# Shaping a nanobody against PaaC

This site on phenylacetate-CoA oxygenase subunit PaaC poses a problem of mixed chemistry. Its mostly helical surface sets leucine and isoleucine among acidic and other polar side chains, so a binder has to cover hydrocarbon without stranding groups that need water or a hydrogen-bond partner.

Target sequence: MKNEEALFRYAVRMGDNSLVLGHRLSEWCGHGPQLEEDIAQTNIALDLIGQARNYLTYAGEVEGKGRSEDDLAYLRTDREYLNVHLVELHKGDYAYTIARSFLFDAFHLALQQALTTSTDERLKGIAEKAVKEVAYHLRHSSEWLIRFGDGTDESHERAQNALDDLWRYTGELFVPDEAEEVLAKAGVVPHLKDIQAEWSATVDRVLKEATLKRPADGWMASGGKKGVHTEHLGPMLAEMQTLQRTYPGVEW

Starting nanobody: ELQLVESGGGLVQAGGSLTVSCAASGSSISNYDMGWSRQAPGKERELVALIQNSGKIIYADTVKGRFTISRDNAKNTLYLQMNSLKPEDTAMYYCAAWLRDKGQYYPTLYWGQGTQVTVSG

Folding the sequences together gives this model.
Amino acid sequence: MKNEEALFRYAVRMGDNSLVLGHRLSEWCGHGPQLEEDIAQTNIALDLIGQARNYLTYAGEVEGKGRSEDDLAYLRTDREYLNVHLVELHKGDYAYTIARSFLFDAFHLALQQALTTSTDERLKGIAEKAVKEVAYHLRHSSEWLIRFGDGTDESHERAQNALDDLWRYTGELFVPDEAEEVLAKAGVVPHLKDIQAEWSATVDRVLKEATLKRPADGWMASGGKKGVHTEHLGPMLAEMQTLQRTYPGVEW
Amino acid sequence: ELQLVESGGGLVQAGGSLTVSCAASGSSISNYDMGWSRQAPGKERELVALIQNSGKIIYADTVKGRFTISRDNAKNTLYLQMNSLKPEDTAMYYCAAWLRDKGQYYPTLYWGQGTQVTVSG
Repeated sequence: MKNEEALFRYAVRMGDNSLVLGHRLSEWCGHGPQLEEDIAQTNIALDLIGQARNYLTYAGEVEGKGRSEDDLAYLRTDREYLNVHLVELHKGDYAYTIARSFLFDAFHLALQQALTTSTDERLKGIAEKAVKEVAYHLRHSSEWLIRFGDGTDESHERAQNALDDLWRYTGELFVPDEAEEVLAKAGVVPHLKDIQAEWSATVDRVLKEATLKRPADGWMASGGKKGVHTEHLGPMLAEMQTLQRTYPGVEW
Repeated sequence: ELQLVESGGGLVQAGGSLTVSCAASGSSISNYDMGWSRQAPGKERELVALIQNSGKIIYADTVKGRFTISRDNAKNTLYLQMNSLKPEDTAMYYCAAWLRDKGQYYPTLYWGQGTQVTVSG
């Protein structure tokens, strides 16, 4: 794989991860457990959508075929989306959303922090903005996870059940595809094993404080990096792409 | 200090339309994220629509396609155009504003006193 093709696929994945998660979090608008949290989730969703625009804009420039960030968001099918499975799962209850966000935020922060030293000036610049946003996203999801874990028996059980269900989607984060391998070898992006080490340390620390048990490793879902997705992505994309055409002024 | 005053509420028949406005004074709204929330009798206040100072918009699923949020920075005013109104939209509608600060995920909110929208039929 050429470096330019690897860079395109990498930027697309960065954009797709943030876009899909941002859309899932936006589903809480008007449905949050309390008004202040409803606003917080909506703002976090908008942060992620903004990151997605930055990465997809760069992806279009690297590709060099005249596709804008909107073209990439609206004209690609689920088989062309390269996001990991973790971000496309339905919102579940609030404990499920918080646990999913925490597992991704810990990965995303470690990744964006490492990208602030990328030799690619555009990845570096996007990461420098994103790190500030994701640091607060992780703080938010960590604090909520701790509140659930140290709360009532019911809140603890909901959080533990969410982690146990979500755990099989975390392995994909750290299995590099050819694009990630090419760019890591070139020194442009971090090696995912280093990101996994940082992720695991963060997860262990927060779960201990939350009095939650780290789930056992087992079979891990994969395929999102190659365009093979769960049943959850297709309907979400159809809604997102239809809303753009039907309701001008709605952001993706 | 930013002050927000809602207006334009009233009684409307189901299927009808209404625009509510939020006039700001004391500061320009140009740097603020803003939104509309509503509180039906016996219910919690819920977010209806949000517009960032950048112009990015999100709607609650219950109002998508029926409601339109907009802002006019020159008139220092936020609007909510409500079409195809349903009895379930009956609520006190509140304007809110907050400064965009990525160092704070629970920002301090400035609130108006609200304007009543009642949908009959």

All structures and effects on binding are computed, resting on a prediction model's assessment of the interface and not on measurement. Numbering is sequential along each chain.

## 1. Position 104

Replacing Q with D at position 104, in CDR3, is predicted to make the nanobody bind better, and the replacement is kept. The starting design has no reliable placement on the target, and D104 makes no consistent contact, so contacts do not explain the gain.

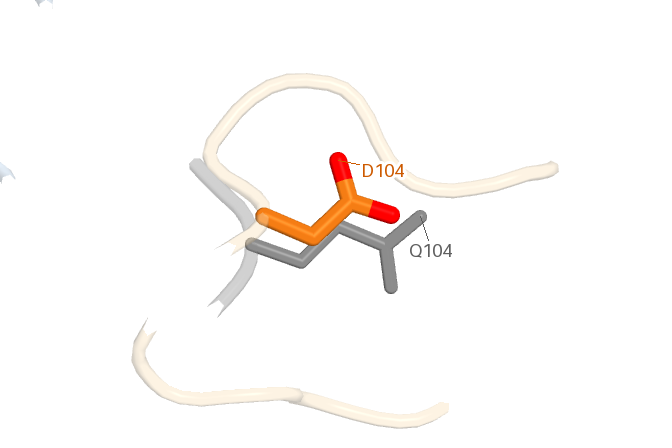
Q to D at position 104, with the old side chain gray and the new one orange; target residues, blue in other close-ups, are too distant to appear. The close-ups each come from a single predicted structure, whose polar contacts are dashed; only those that persist from model to model count as bonds in the text.

## 2. Positions 98 and 106

With W to L at position 98 and Y to E at position 106, both in CDR3, predicted affinity is higher than for the best design so far. Both carry forward.

L98 rests against target I39, as the tryptophan does. E106 gives up tyrosine's packing on target E36 and E37 and its hydrogen bonds to E37 and W144, and only grazes R147. Elsewhere, binder Q52 gains hydrogen bonds to target N43 and D47, binder W111 meets target I39, and binder Y105 loses its bond to target E143. Shedding bulk may let the nanobody settle differently, though neither replacement can take sole credit.

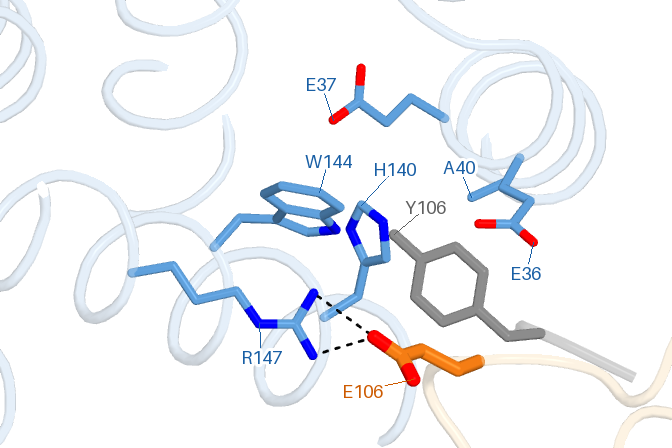
Y to E at position 106, with target E36, E37, W144 and R147.

## 3. Position 56

With K to R at position 56, in CDR2, the binder is expected to hold the target more firmly, and arginine stays. Both side chains lie against target L46 and G50. Arginine lacks lysine's hydrogen bond to the L46 backbone here but reaches target W252. Since the charge is unchanged, its broad guanidinium group may help by offering more packing surface.

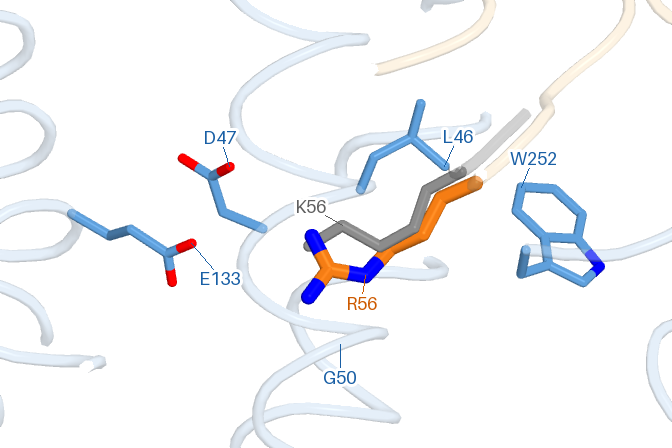
K to R at position 56, with target L46, G50 and W252.

## 4. Positions 50 and 109

The variant with L to E at position 50 and L to T at position 109 is predicted to bind far worse and is set aside. Beforehand, L50 in CDR2 covers target T42 and N43, and L109 in CDR3 covers target I39. Afterward, the nanobody cannot be placed reliably. Burying a carboxylate near an acidic helix is a plausible cost, as is withdrawing hydrocarbon from I39, but the trial does not separate them.

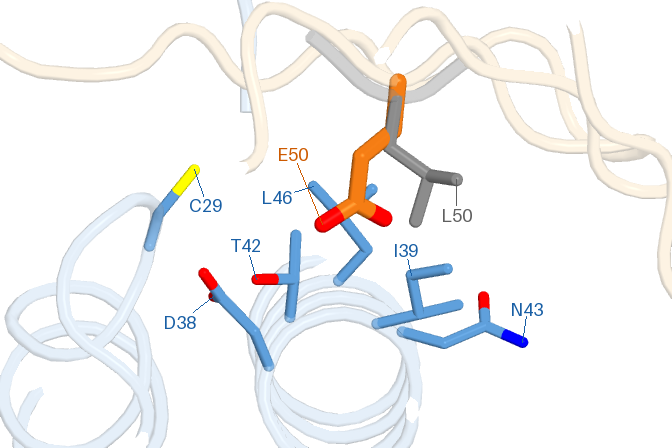
L to E at position 50, overlaid on the earlier design's pose, with target T42, N43 and L46.

## 5. Position 104

For D to Y at position 104, computed affinity is lower, so aspartate remains. D104 only brushes target Y136, and the much larger tyrosine merely skims Y136 and R139. A negative charge may suit the neighborhood of R139, which would also fit aspartate's advantage over glutamine, but these contacts are thin evidence.

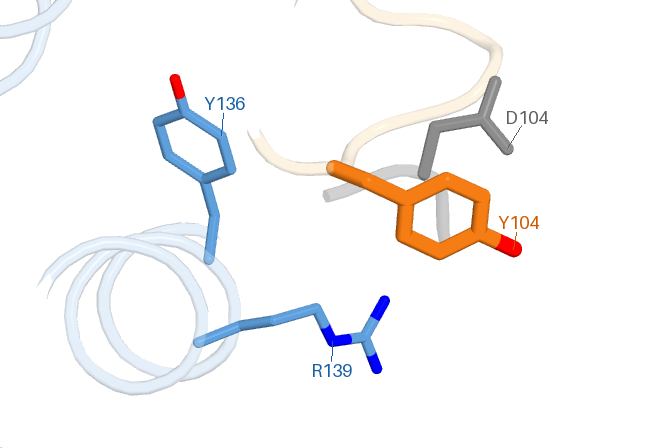
D to Y at position 104, with target Y136 and R139.

## 6. Positions 56 and 103

With R to K at position 56 and G to L at position 103, the modelled grip is far weaker, and neither is kept. Lysine recovers its bond to the target L46 backbone but loses W252, while binder D61 gains a hydrogen bond to target H31. Position 103 in CDR3 hardly meets target R139 either way. Undoing trial 3 probably explains part of the drop, and leucine may also restrict a loop shape that glycine allows.

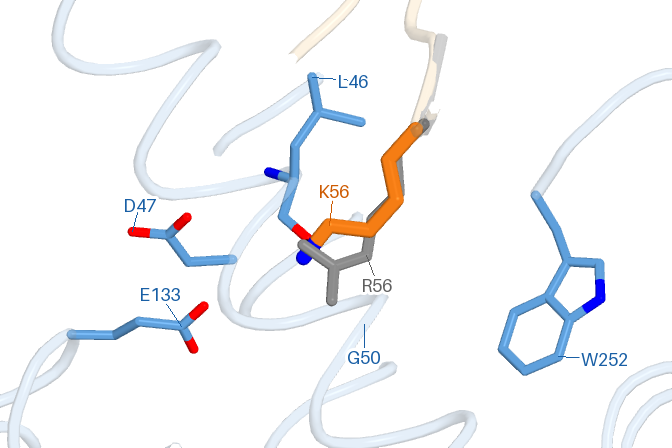
R to K at position 56, with target L46, G50 and W252.

## 7. Position 109

The L to Y replacement at position 109 is predicted to improve binding and joins the best design so far. Both residues sit against target I39. In the binder, E46 now meets target G30, the L47 backbone bonds to target D38, and I58 reaches target A45. Binder R56 and R100 lose packing on target L46 and N43, respectively. The ring may preserve cover over I39 while seating the framework more favorably.

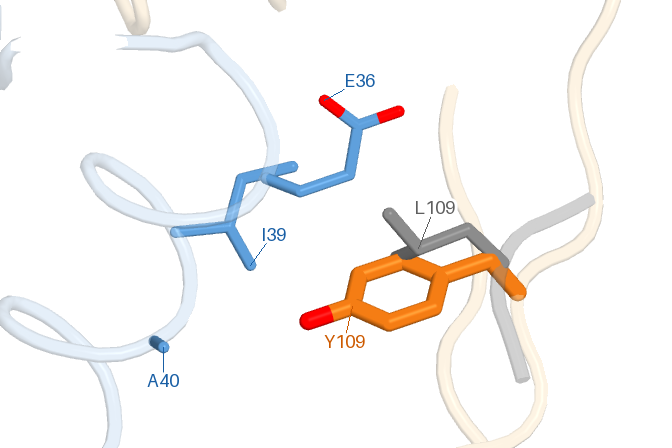
L to Y at position 109, with target E36, I39 and A40.

## 8. Positions 52 and 107

Predicted affinity falls with Q to K at position 52 and P to L at position 107, so both are dropped. Q52 in CDR2 hydrogen-bonds to target D47 and to both the backbone and side chain of N43. Lysine keeps the packing on target L46 but trades those bonds for a salt bridge to D47. Binder position 107 shifts from target Y136 to A40, and binder Y105 leaves target K132 and E133.

New hydrogen bonds from binder R100 and Y109 apparently do not compensate. An amide both donates and accepts hydrogen bonds, which may suit this spot better than lysine, although losing proline could also matter.

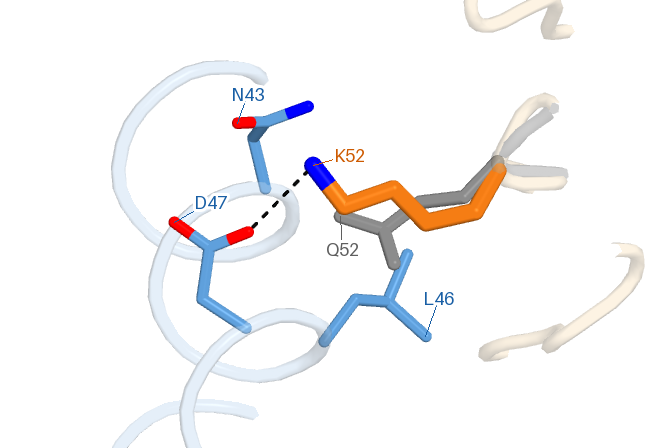
Q to K at position 52, with target N43, L46 and D47.

## 9. Positions 56 and 58

With R to K at position 56 and I to T at position 58, the binder is expected to hold far less firmly, and the pair is discarded. I58 in CDR2 spans target S26, C29, T42, A45 and L46, whereas the smaller, polar threonine retains only T42 and L46. K56 forms a salt bridge with target E133, but binder D61 and D104 lose their bonds to target H31 and R139. Poorer nonpolar packing probably adds to the cost of lysine seen earlier.

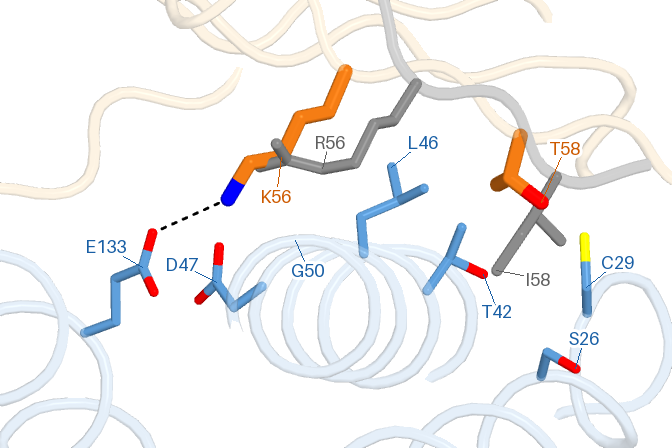
I to T at position 58 and R to K at position 56, with target S26, C29, T42, L46 and E133.

## 10. Positions 52 and 100

The variant with Q to L at position 52 and R to H at position 100 binds far worse in the prediction and is not retained. No dependable pose emerges. Leucine cannot reproduce glutamine's hydrogen bonds, and histidine, mostly neutral, is a poor substitute in the salt bridge from binder R100 to target D47. Removing both partners of D47 together is a likely cause.

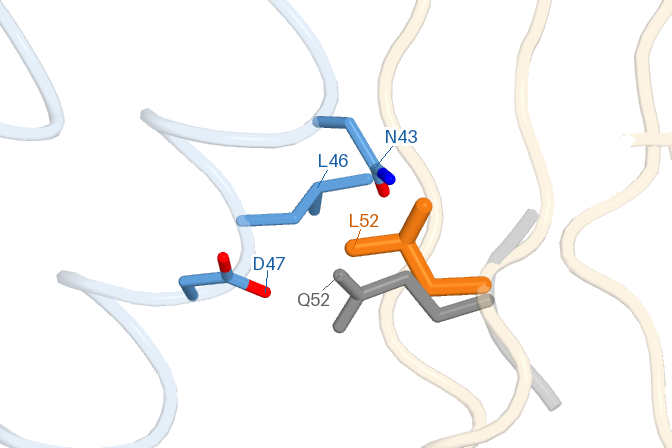
Q to L at position 52, overlaid on the earlier design's pose, with target N43, L46 and D47.

## 11. Positions 105 and 107

With Y to N at position 105 and P to G at position 107, computed affinity is far lower, and the best design so far stands. Binder Y105 lies across target K132, E133 and Y136, with binder P107 also against Y136. Asparagine keeps only Y136, and glycine has no lasting contact. Binder D33, L98 and D104 also lose interactions, suggesting that a less bulky, more flexible CDR3 unsettles the wider interface.

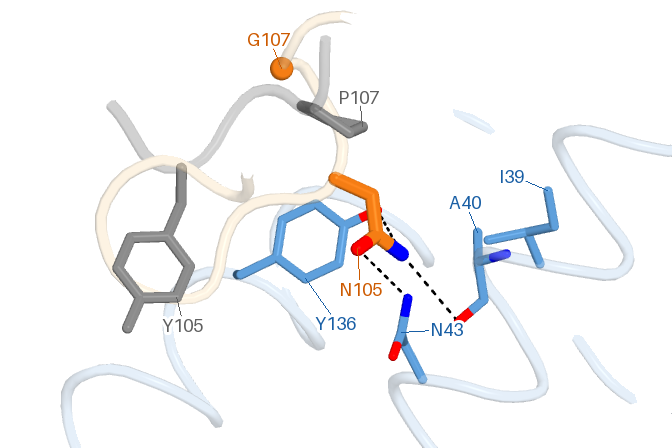
Y to N at position 105 and P to G at position 107, with the old binder overlaid on the new pose beside target I39, A40, N43 and Y136.

## 12. Position 100

With R to N at position 100, the modelled hold is about as firm, and arginine stays. Asparagine loses the salt bridge to target D47 and only grazes N43 and Y136. Binder K102, however, takes over that bridge and bonds to target N43, while binder Y105 loses its packing. The tie suggests that another loop position can supply the positive charge.

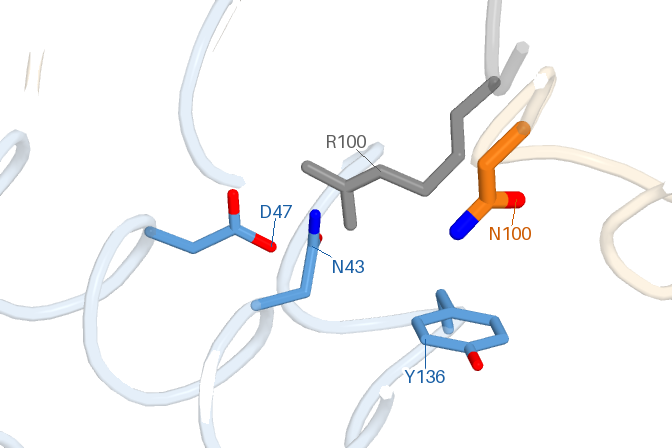
R to N at position 100, with target N43, D47 and Y136.

## 13. Positions 52 and 58

Combining Q to R at position 52 with I to T at position 58 gives far worse predicted binding, and neither carries forward. The variant has no trustworthy placement. It alters both the amide that bonds to target N43 and D47 and the hydrocarbon that fits between target C29 and L46. Either could be responsible, since both positions also change in earlier weaker variants.

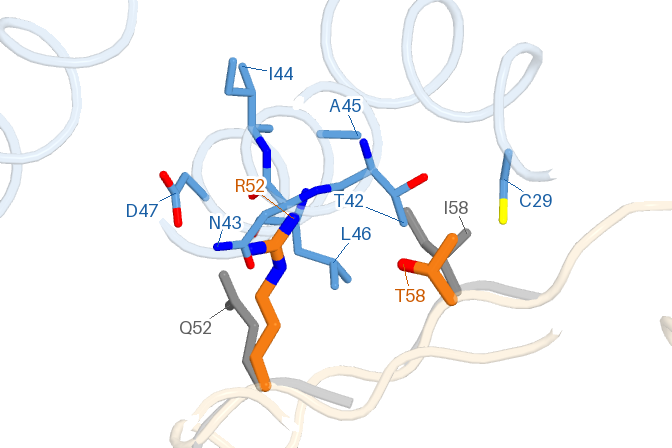
I to T at position 58 and Q to R at position 52, overlaid on the earlier design's pose, with target C29, T42, N43, L46 and D47.

## 14. Positions 59 and 98

Predicted affinity rises with Y to V at position 59 and L to I at position 98, and both are kept. Position 59 in CDR2 still only brushes target C29, and position 98 still rests on target I39. Binder R100 regains packing on target N43, while binder E106 approaches the like-charged target E143. Isoleucine's branching may fit better, but the contacts offer no clear explanation.

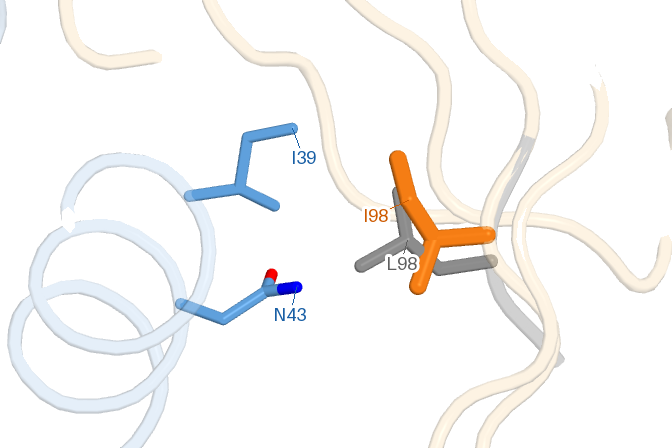
L to I at position 98, with target I39 and N43.

## 15. Positions 56 and 59

With R to L at position 56 and V to W at position 59, the binder is predicted to hold about as firmly, and the pair is not adopted. Leucine exchanges arginine's contacts with target L46 and G50 for packing on I49 and R53. Tryptophan reaches target V250, E251 and W252, and binder I58 also meets W252. The new packing may offset the loss of arginine.

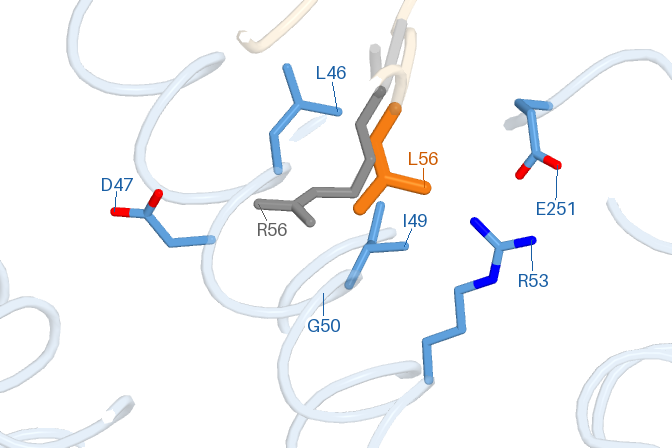
R to L at position 56, with target L46, I49, G50 and R53.

## What this target wants from a binder

The best design overall comes from trial 14, with predicted binding far better than the start and a confidently modelled interface. It differs from the start by R56, V59, I98, D104, E106 and Y109.

Final nanobody: ELQLVESGGGLVQAGGSLTVSCAASGSSISNYDMGWSRQAPGKERELVALIQNSGRIIVADTVKGRFTISRDNAKNTLYLQMNSLKPEDTAMYYCAAILRDKGDYEPTYYWGQGTQVTVSG

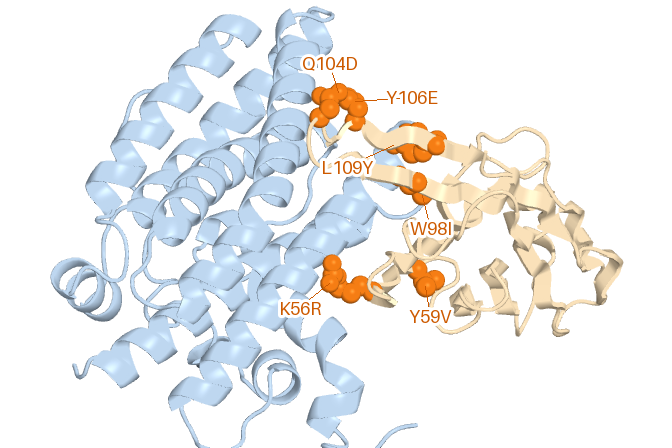
The whole final complex, with the target pale blue, the binder pale orange and side chains that differ from the start as orange spheres.

The predictions favor nonpolar cover along the target helix from L35 to L46. Binder I98, Y109, L47 and W111 surround target I39, while binder L50 and I58 cover target T42 and L46. Beside this patch, they favor an amide at binder position 52 for target N43 and D47, with a positive CDR3 side chain within reach of D47.

Single replacements support arginine over lysine at binder position 56, aspartate over glutamine or tyrosine at 104, and tyrosine over leucine at 109. Position 59 appears tolerant. The remaining cautions come from paired replacements and are less certain: the predictions disfavor charged or small polar residues at binder positions 50, 58 and 109, any tested substitute for Q52, and changes to the CDR3 residues G103, Y105 and P107.